Mutating a minibinder against thymidine kinase

The target is thymidine kinase: MRPIHSRTKLTPQTLATGSAAVQTADMAKLYFNYSTMNAGKSTVLLQAAHNYSERGMQTYLLTAQFDNRGGEGRIASRIGIGAQADTFALSDDLFRKIEARLAQGPCACVFVDEAQFLSDDQVWQLARAVDDLGVPVMAYGLRVDFMGQLFPGSATLLALADEMREVRTICHCGKKATMVVRLDGNGDVVTGGNQVQIGGNESYVSLCRRHWREAMKDGDATLV

The starting binder is: MEKFTQEDFKEFERLLKKIAKGKATEEDKKRAKELFDKGVEYGDYEDEEIRYFLIFYFWRIQQ

Co-folded model of the target and the binder:
Amino acid sequence: MRPIHSRTKLTPQTLATGSAAVQTADMAKLYFNYSTMNAGKSTVLLQAAHNYSERGMQTYLLTAQFDNRGGEGRIASRIGIGAQADTFALSDDLFRKIEARLAQGPCACVFVDEAQFLSDDQVWQLARAVDDLGVPVMAYGLRVDFMGQLFPGSATLLALADEMREVRTICHCGKKATMVVRLDGNGDVVTGGNQVQIGGNESYVSLCRRHWREAMKDGDATLV
Amino acid sequence: MEKFTQEDFKEFERLLKKIAKGKATEEDKKRAKELFDKGVEYGDYEDEEIRYFLIFYFWRIQQ
Repeated sequence: MRPIHSRTKLTPQTLATGSAAVQTADMAKLYFNYSTMNAGKSTVLLQAAHNYSERGMQTYLLTAQFDNRGGEGRIASRIGIGAQADTFALSDDLFRKIEARLAQGPCACVFVDEAQFLSDDQVWQLARAVDDLGVPVMAYGLRVDFMGQLFPGSATLLALADEMREVRTICHCGKKATMVVRLDGNGDVVTGGNQVQIGGNESYVSLCRRHWREAMKDGDATLV
Repeated sequence: MEKFTQEDFKEFERLLKKIAKGKATEEDKKRAKELFDKGVEYGDYEDEEIRYFLIFYFWRIQQ
């Protein structure tokens, strides 16, 4: 005797739409944003972090260490956008890293690039940070390696994440997006390098080749 | 004068696939290490594929 209509008619909860602070505290989640190689996951991560920055919010960016020096990392895209990040190494306790960052000041979201390289324990540490520290964690990564094998970190993220989102490069027309355009702070397409001298509020949109050409006005992007 | 060329990268990627499949010779493994060291020093880290394969070697193979 479980009436289905009760789920569709109970949503006075829609009243919570105006409370960002309540939503952050009550709805902190672990997200896994997964993609294939070259699908633009780091660009999507950087755009999301920039959206926080436009609202005057601070974020914490992590990416995988790839040499013995450690220290400063960088999240970058092939279109020249990047941000400074901390690195994580296999030996790091990510709960403690996030906790230490929160002690320094406010942090609205933690972004983790290259999340496929996390250990099982490190994914659990991210989940604990969400649950115990109340900070959303947005993990970005691949599901499988170049041989089709599931990364251990991706396996644990698929098991534990509260939401799983595919980073799909889909044009607004529904076709596969193979191209990217840059938008200035007004939402206008940047067609040349000279129109945006100092970017602060740039954003990016993925398009199929046809709509990319239309957005660029005669630009024939045969780039694959 | 050392660069990490597209030819170096393609050889590195090929060798990583051999190692991951368990088909690499000791000479292949030695060459992969040389290319990794070269890629760490001179690689274009803004290239997502180069960065991915360098990190992959560091985390999954060099261990």

All structures and binding outcomes described here come from computation, and none has been measured.

Step 1 is Y to F at position 52, in the binder's third helix, where the tyrosine sits against target M37, F117, L142, F146 and F151. The predicted effect is neutral, so the starting design remains the reference, the best so far and the basis for the next mutation. Phenylalanine keeps the same partners, although binder A20 loses target M147. The ring probably matters more here than the hydroxyl.

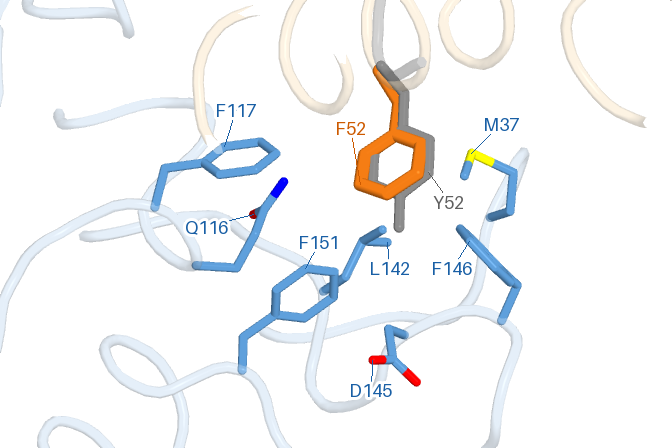
Y to F at position 52, with the old side chain gray, the new one orange and target residues, including M37, F117 and F146, blue. Throughout, dashed lines are the polar contacts of just the one model drawn; the description keeps to bonds found in a majority of the models.

Step 2 is L to R at position 16, a first-helix residue that only grazes target F146. The variant is expected to be a weaker binder and is dropped. It has no reliable modelled placement; perhaps a charge here disturbs the binder's own packing.

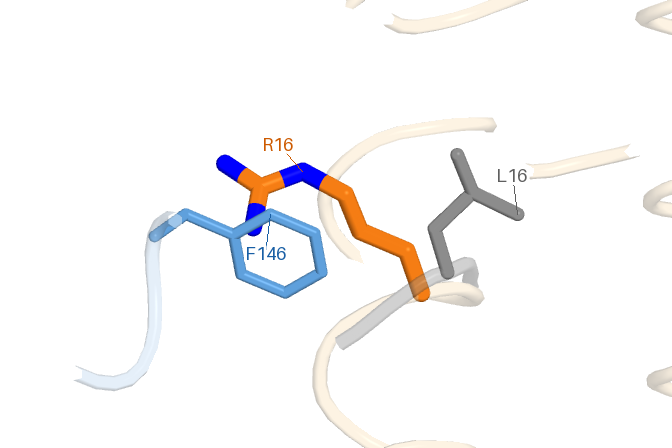
L to R at position 16, overlaid on the reference pose near target F146.

Step 3 tries A to R at position 20, one turn along, where alanine rests on target F146 and M147. The predicted effect is negative, and alanine stays. The complex becomes uncertain, possibly because a long, charged side chain fits poorly against this hydrophobic patch.

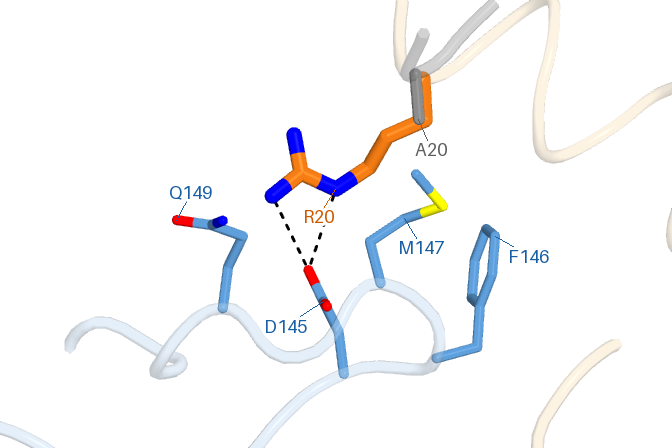
A to R at position 20, with target D145, F146, M147 and Q149.

Step 4 is F to L at position 9, a first-helix site with no lasting target contact. This design is expected to be a stronger binder and becomes the reference. Leucine also stays clear of the target, but binder E13 gains target F146 and binder K17 gains target M147, while binder A20 loses target F146. The smaller side chain may help indirectly, by changing how the helix settles.

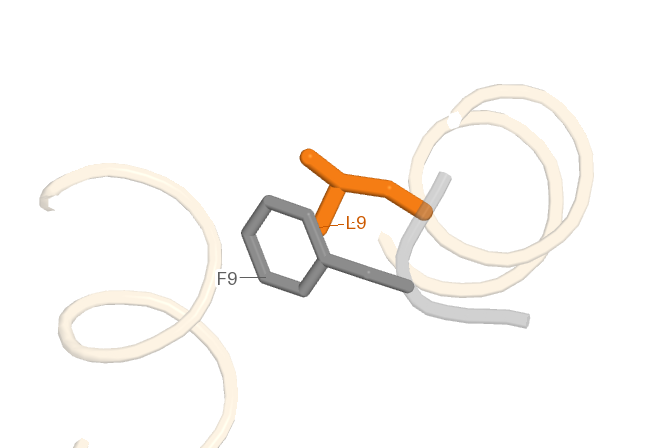
F to L at position 9, with no target residue near enough to draw.

Step 5 is R to A at position 51, in the third helix. In the starting design this arginine forms a salt bridge with target E114 and a hydrogen bond to the backbone of target A76, though it has no consistent partner in the current reference. The predicted effect is strongly negative, so arginine is kept. The variant cannot be placed with confidence. The reference's contacts do not explain this, but a positive charge near target E114 may still matter.

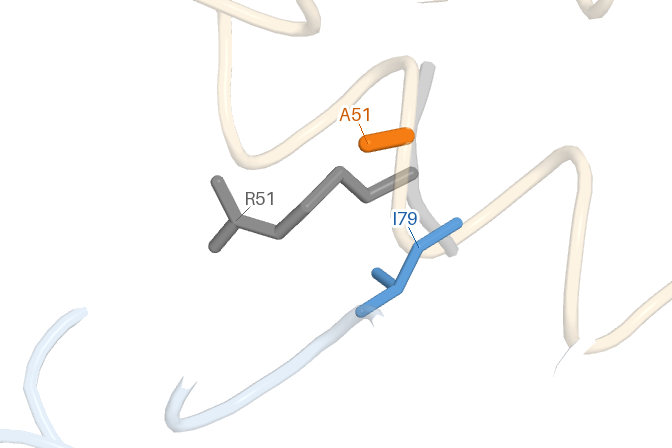
R to A at position 51, overlaid on the reference pose near target I79.

Step 6 changes E to I at position 13, where the first-helix glutamate leans on target F146. A weaker binder is expected, and the reference stands. Isoleucine fails to hold that contact, even as binder K21 reaches target M147 and binder G43 and Y45 engage target R78. A short, branched side chain may lack the reach to meet the ring.

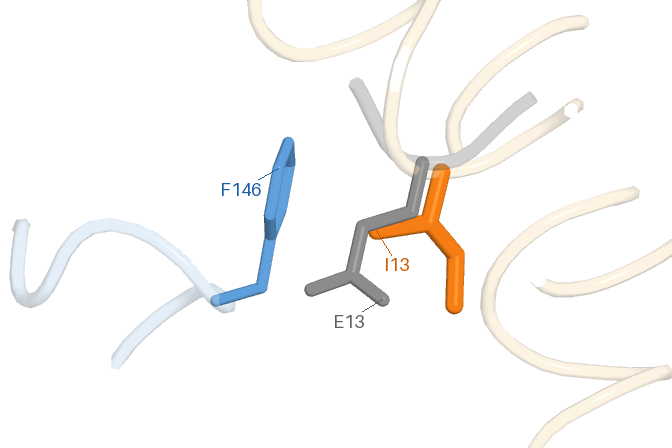
E to I at position 13, beside target F146.

Step 7 is E to G at position 41, in the second helix, where glutamate has no regular target partner. The variant is expected to be a much weaker binder and is discarded. No dependable binding mode emerges. Glycine tends to destabilize helices, which is a plausible cause, as is the lost negative charge.

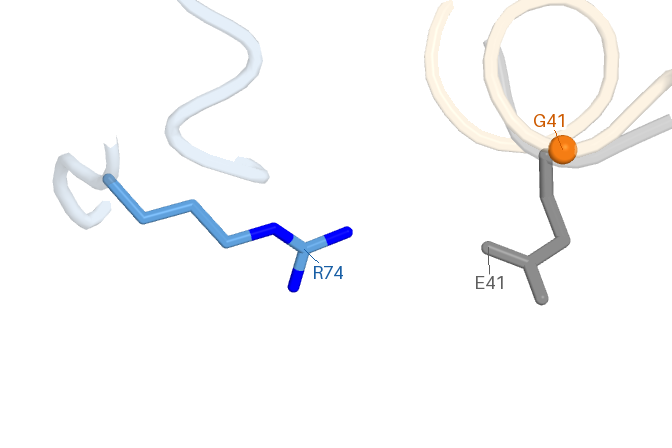
E to G at position 41, overlaid on the reference pose near target R74.

Step 8 is D to L at position 37, another second-helix site without a persistent target contact. Here the predicted effect is negative, and aspartate stays. The variant's placement is uncertain, so contacts offer no explanation; an acidic surface may simply suit the arginine-bearing target loop nearby.

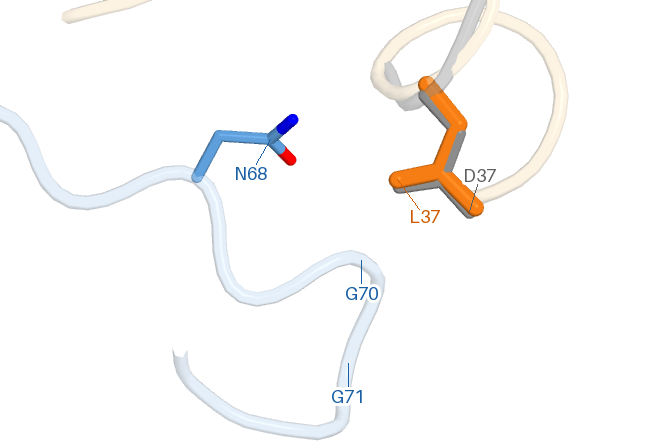
D to L at position 37, overlaid on the reference pose near target N68, G70 and G71.

Step 9 is F to Y at position 56, where the third-helix ring touches target D145, F146 and F151. The predicted effect is strongly positive, and the mutation joins L9 in the reference. Tyrosine lies against target F117, F146 and F151. Elsewhere, binder D37 forms a salt bridge with target R69, binder E48 hydrogen-bonds to the backbone of target S42, and binder L54 meets target F66, while binder W59 gives up target A64, Q65 and F88. The new hydroxyl shows no hydrogen bond to the target, so the gain may come from a reseating of the whole interface.

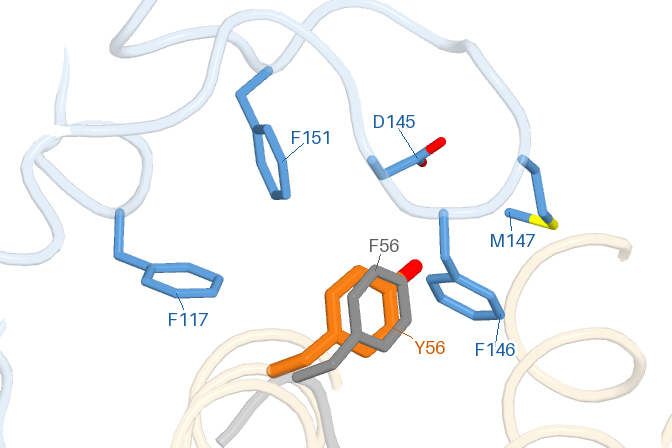
F to Y at position 56, with target F117, D145, F146, M147 and F151.

Step 10 tries Y to L at position 52. The tyrosine still sits among target M37, F117, L142, F146 and F151, and now also hydrogen-bonds to the backbone of target F146. A far weaker binder is expected, so tyrosine remains. The leucine variant yields no convincing complex. Since phenylalanine is tolerated in step 1, this pocket probably needs a broad aromatic ring, with hydrophobicity alone falling short.

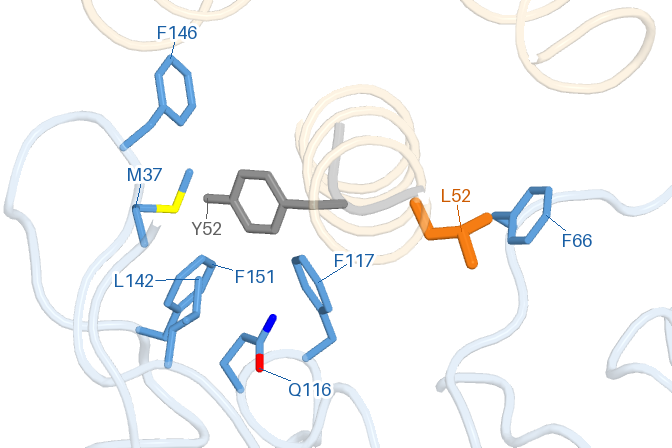
Y to L at position 52, overlaid on the reference pose among target residues including M37, F117, F146 and F151.

Step 11 is E to K at position 13, where glutamate still lies on target F146. The predicted effect is strongly negative, and the mutation is rejected. Lysine only brushes that ring. Binder E48 and R51 lose their hydrogen bonds to target S42 and binder V40 leaves target D67, while new contacts form with target F66 and I79. Isoleucine and lysine both remove the negative charge, and reversing it costs more, which suggests that charge matters here.

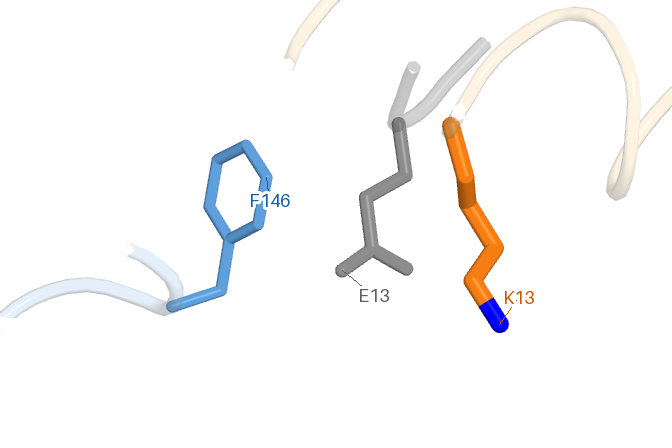
E to K at position 13, beside target F146.

Step 12 is Y to Q at position 45, in the loop before the third helix. The tyrosine contacts target F66 and R74 and hydrogen-bonds to the latter. This variant is expected to be a much weaker binder and is set aside. Its position on the target is unresolved. Glutamine can hydrogen-bond, but likely cannot replace the flat packing surface of a ring.

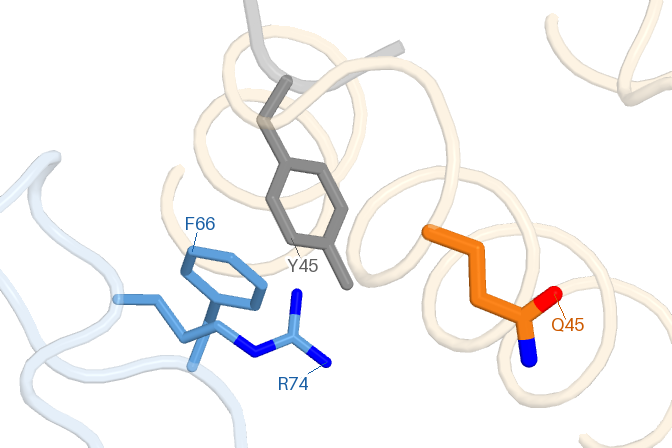
Y to Q at position 45, overlaid on the reference pose near target F66 and R74.

Step 13 changes F to H at position 36, a second-helix residue in marginal contact with target F66 and R69. A stronger binder is expected, and this becomes the reference. Histidine hydrogen-bonds to the backbone of target F66 and rests against target D67. Binder D44 and D47 gain salt bridges with target R78, binder D37 loses its bridge to target R69, and binder E48 moves its hydrogen bond from the backbone of target S42 to that of N38. A polar ring seems to suit the exposed backbone of this target loop.

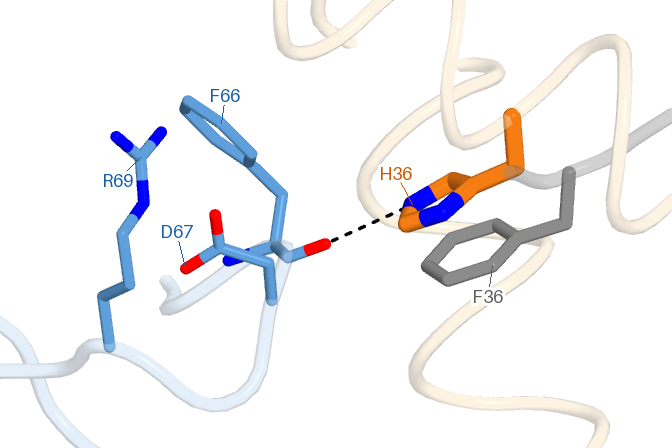
F to H at position 36, with target F66, D67 and R69.

Step 14 is F to H at position 58, in the third helix, lying along target Q65, F66, D67 and N68. Predicted binding is essentially unchanged, so phenylalanine stays. Histidine keeps those neighbours and adds hydrogen bonds to target Q65 and the backbone of target D67. These may only repay the cost of taking a polar group out of water.

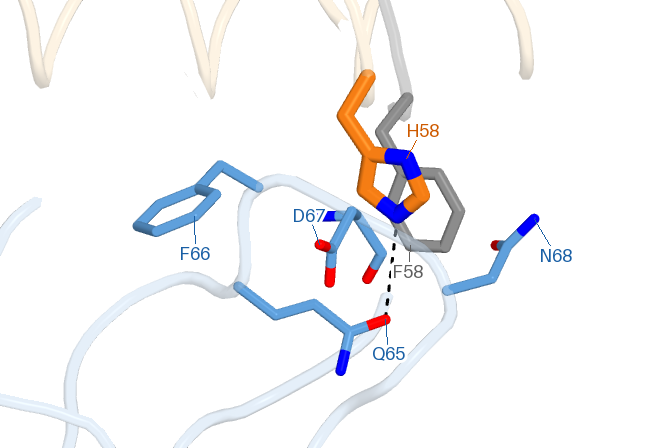
F to H at position 58, with target Q65, F66, D67 and N68.

Step 15 is Q to H at position 6, early in the first helix and without a stable target contact. The predicted effect is neutral, and the reference holds. Histidine finds no partner either, as would fit a site outside the interface.

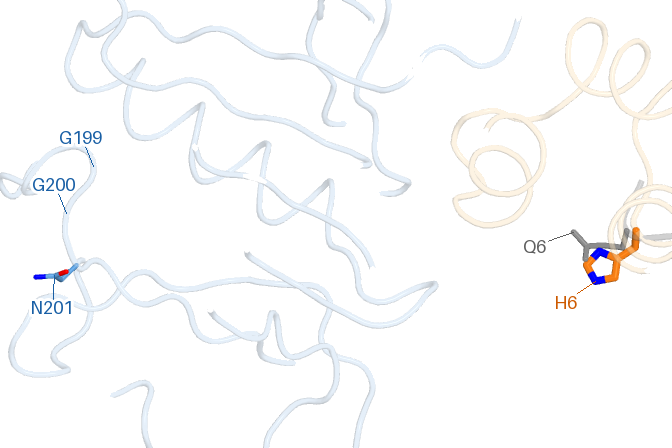
Q to H at position 6, with target G199, G200 and N201.

Step 16 is E to Q at position 49, where the third helix skims target M37 and N38. The variant is expected to be a weaker binder and is not kept. Glutamine settles against target M37 and binder K21 reaches target M147, but binder E13 loses target F146. That loss, or the missing charge, may outweigh the added packing.

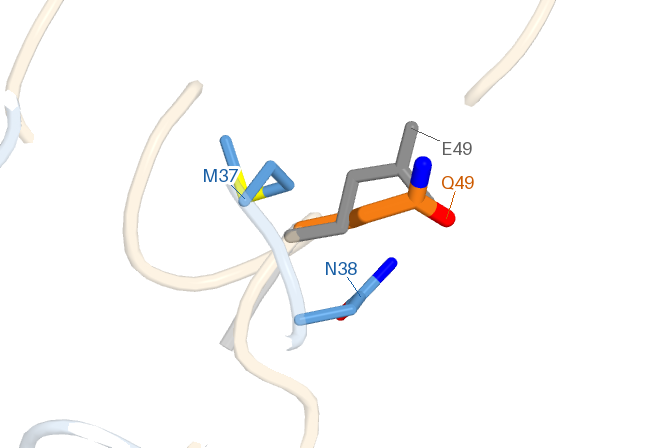
E to Q at position 49, with target M37 and N38.

Step 17 tries Y to W at position 45, where the loop tyrosine now touches just target F66. Neither a stronger nor a weaker binder is expected, and tyrosine is retained. Tryptophan contacts target F66 and R74 and hydrogen-bonds to the latter's backbone. Binder E49 gains target M37, while binder L54 loses target F66. Together with step 12, this suggests that an aromatic ring is what counts.

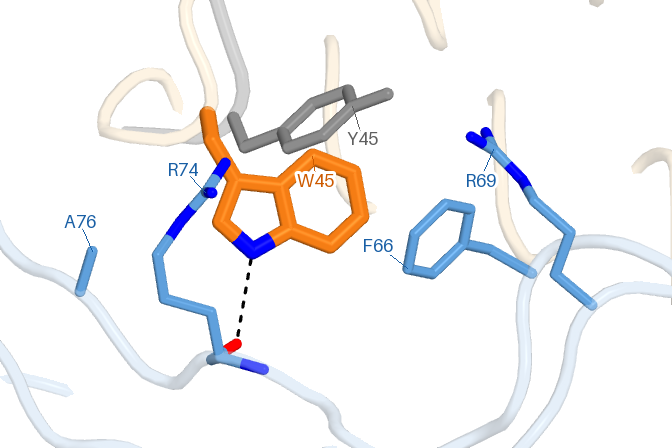
Y to W at position 45, with target F66, R69, R74 and A76.

The best design overall carries F to L at position 9, F to H at position 36 and F to Y at position 56, and is expected to be a much stronger binder than the start. Its interface is modelled with confidence, and its sequence is: MEKFTQEDLKEFERLLKKIAKGKATEEDKKRAKELHDKGVEYGDYEDEEIRYFLIYYFWRIQQ

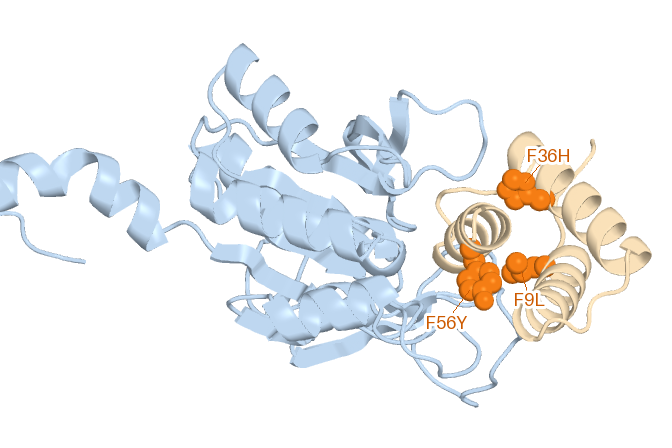
The final complex, with the target pale blue, the binder pale orange and the mutated side chains as orange spheres.

The predictions favor an interface carried by the binder's third helix. Binder Y52, Y56 and W59 cover the hydrophobic patch around target F117, F146 and F151, with an aromatic ring preferred at 52 and tyrosine over phenylalanine at 56. Binder L54, I55 and F58, plus an aromatic residue at 45, surround target F66. Around this core, the predictions favor histidine at binder position 36 for the target's loop backbone, arginine at 51 for target S42 and E114, and leucine at 9, probably for internal packing. Binder D44 and D47 pair with target R78.

The predictions argue against arginine at binder positions 16 and 20, against giving up the ring at 45 or 52, and against the tested replacements of binder R51 and the acidic E13, D37, E41 and E49, even where these show little direct contact. Extra hydrogen bonds alone, as with histidine at 58 or tryptophan at 45, are not enough to improve predicted binding.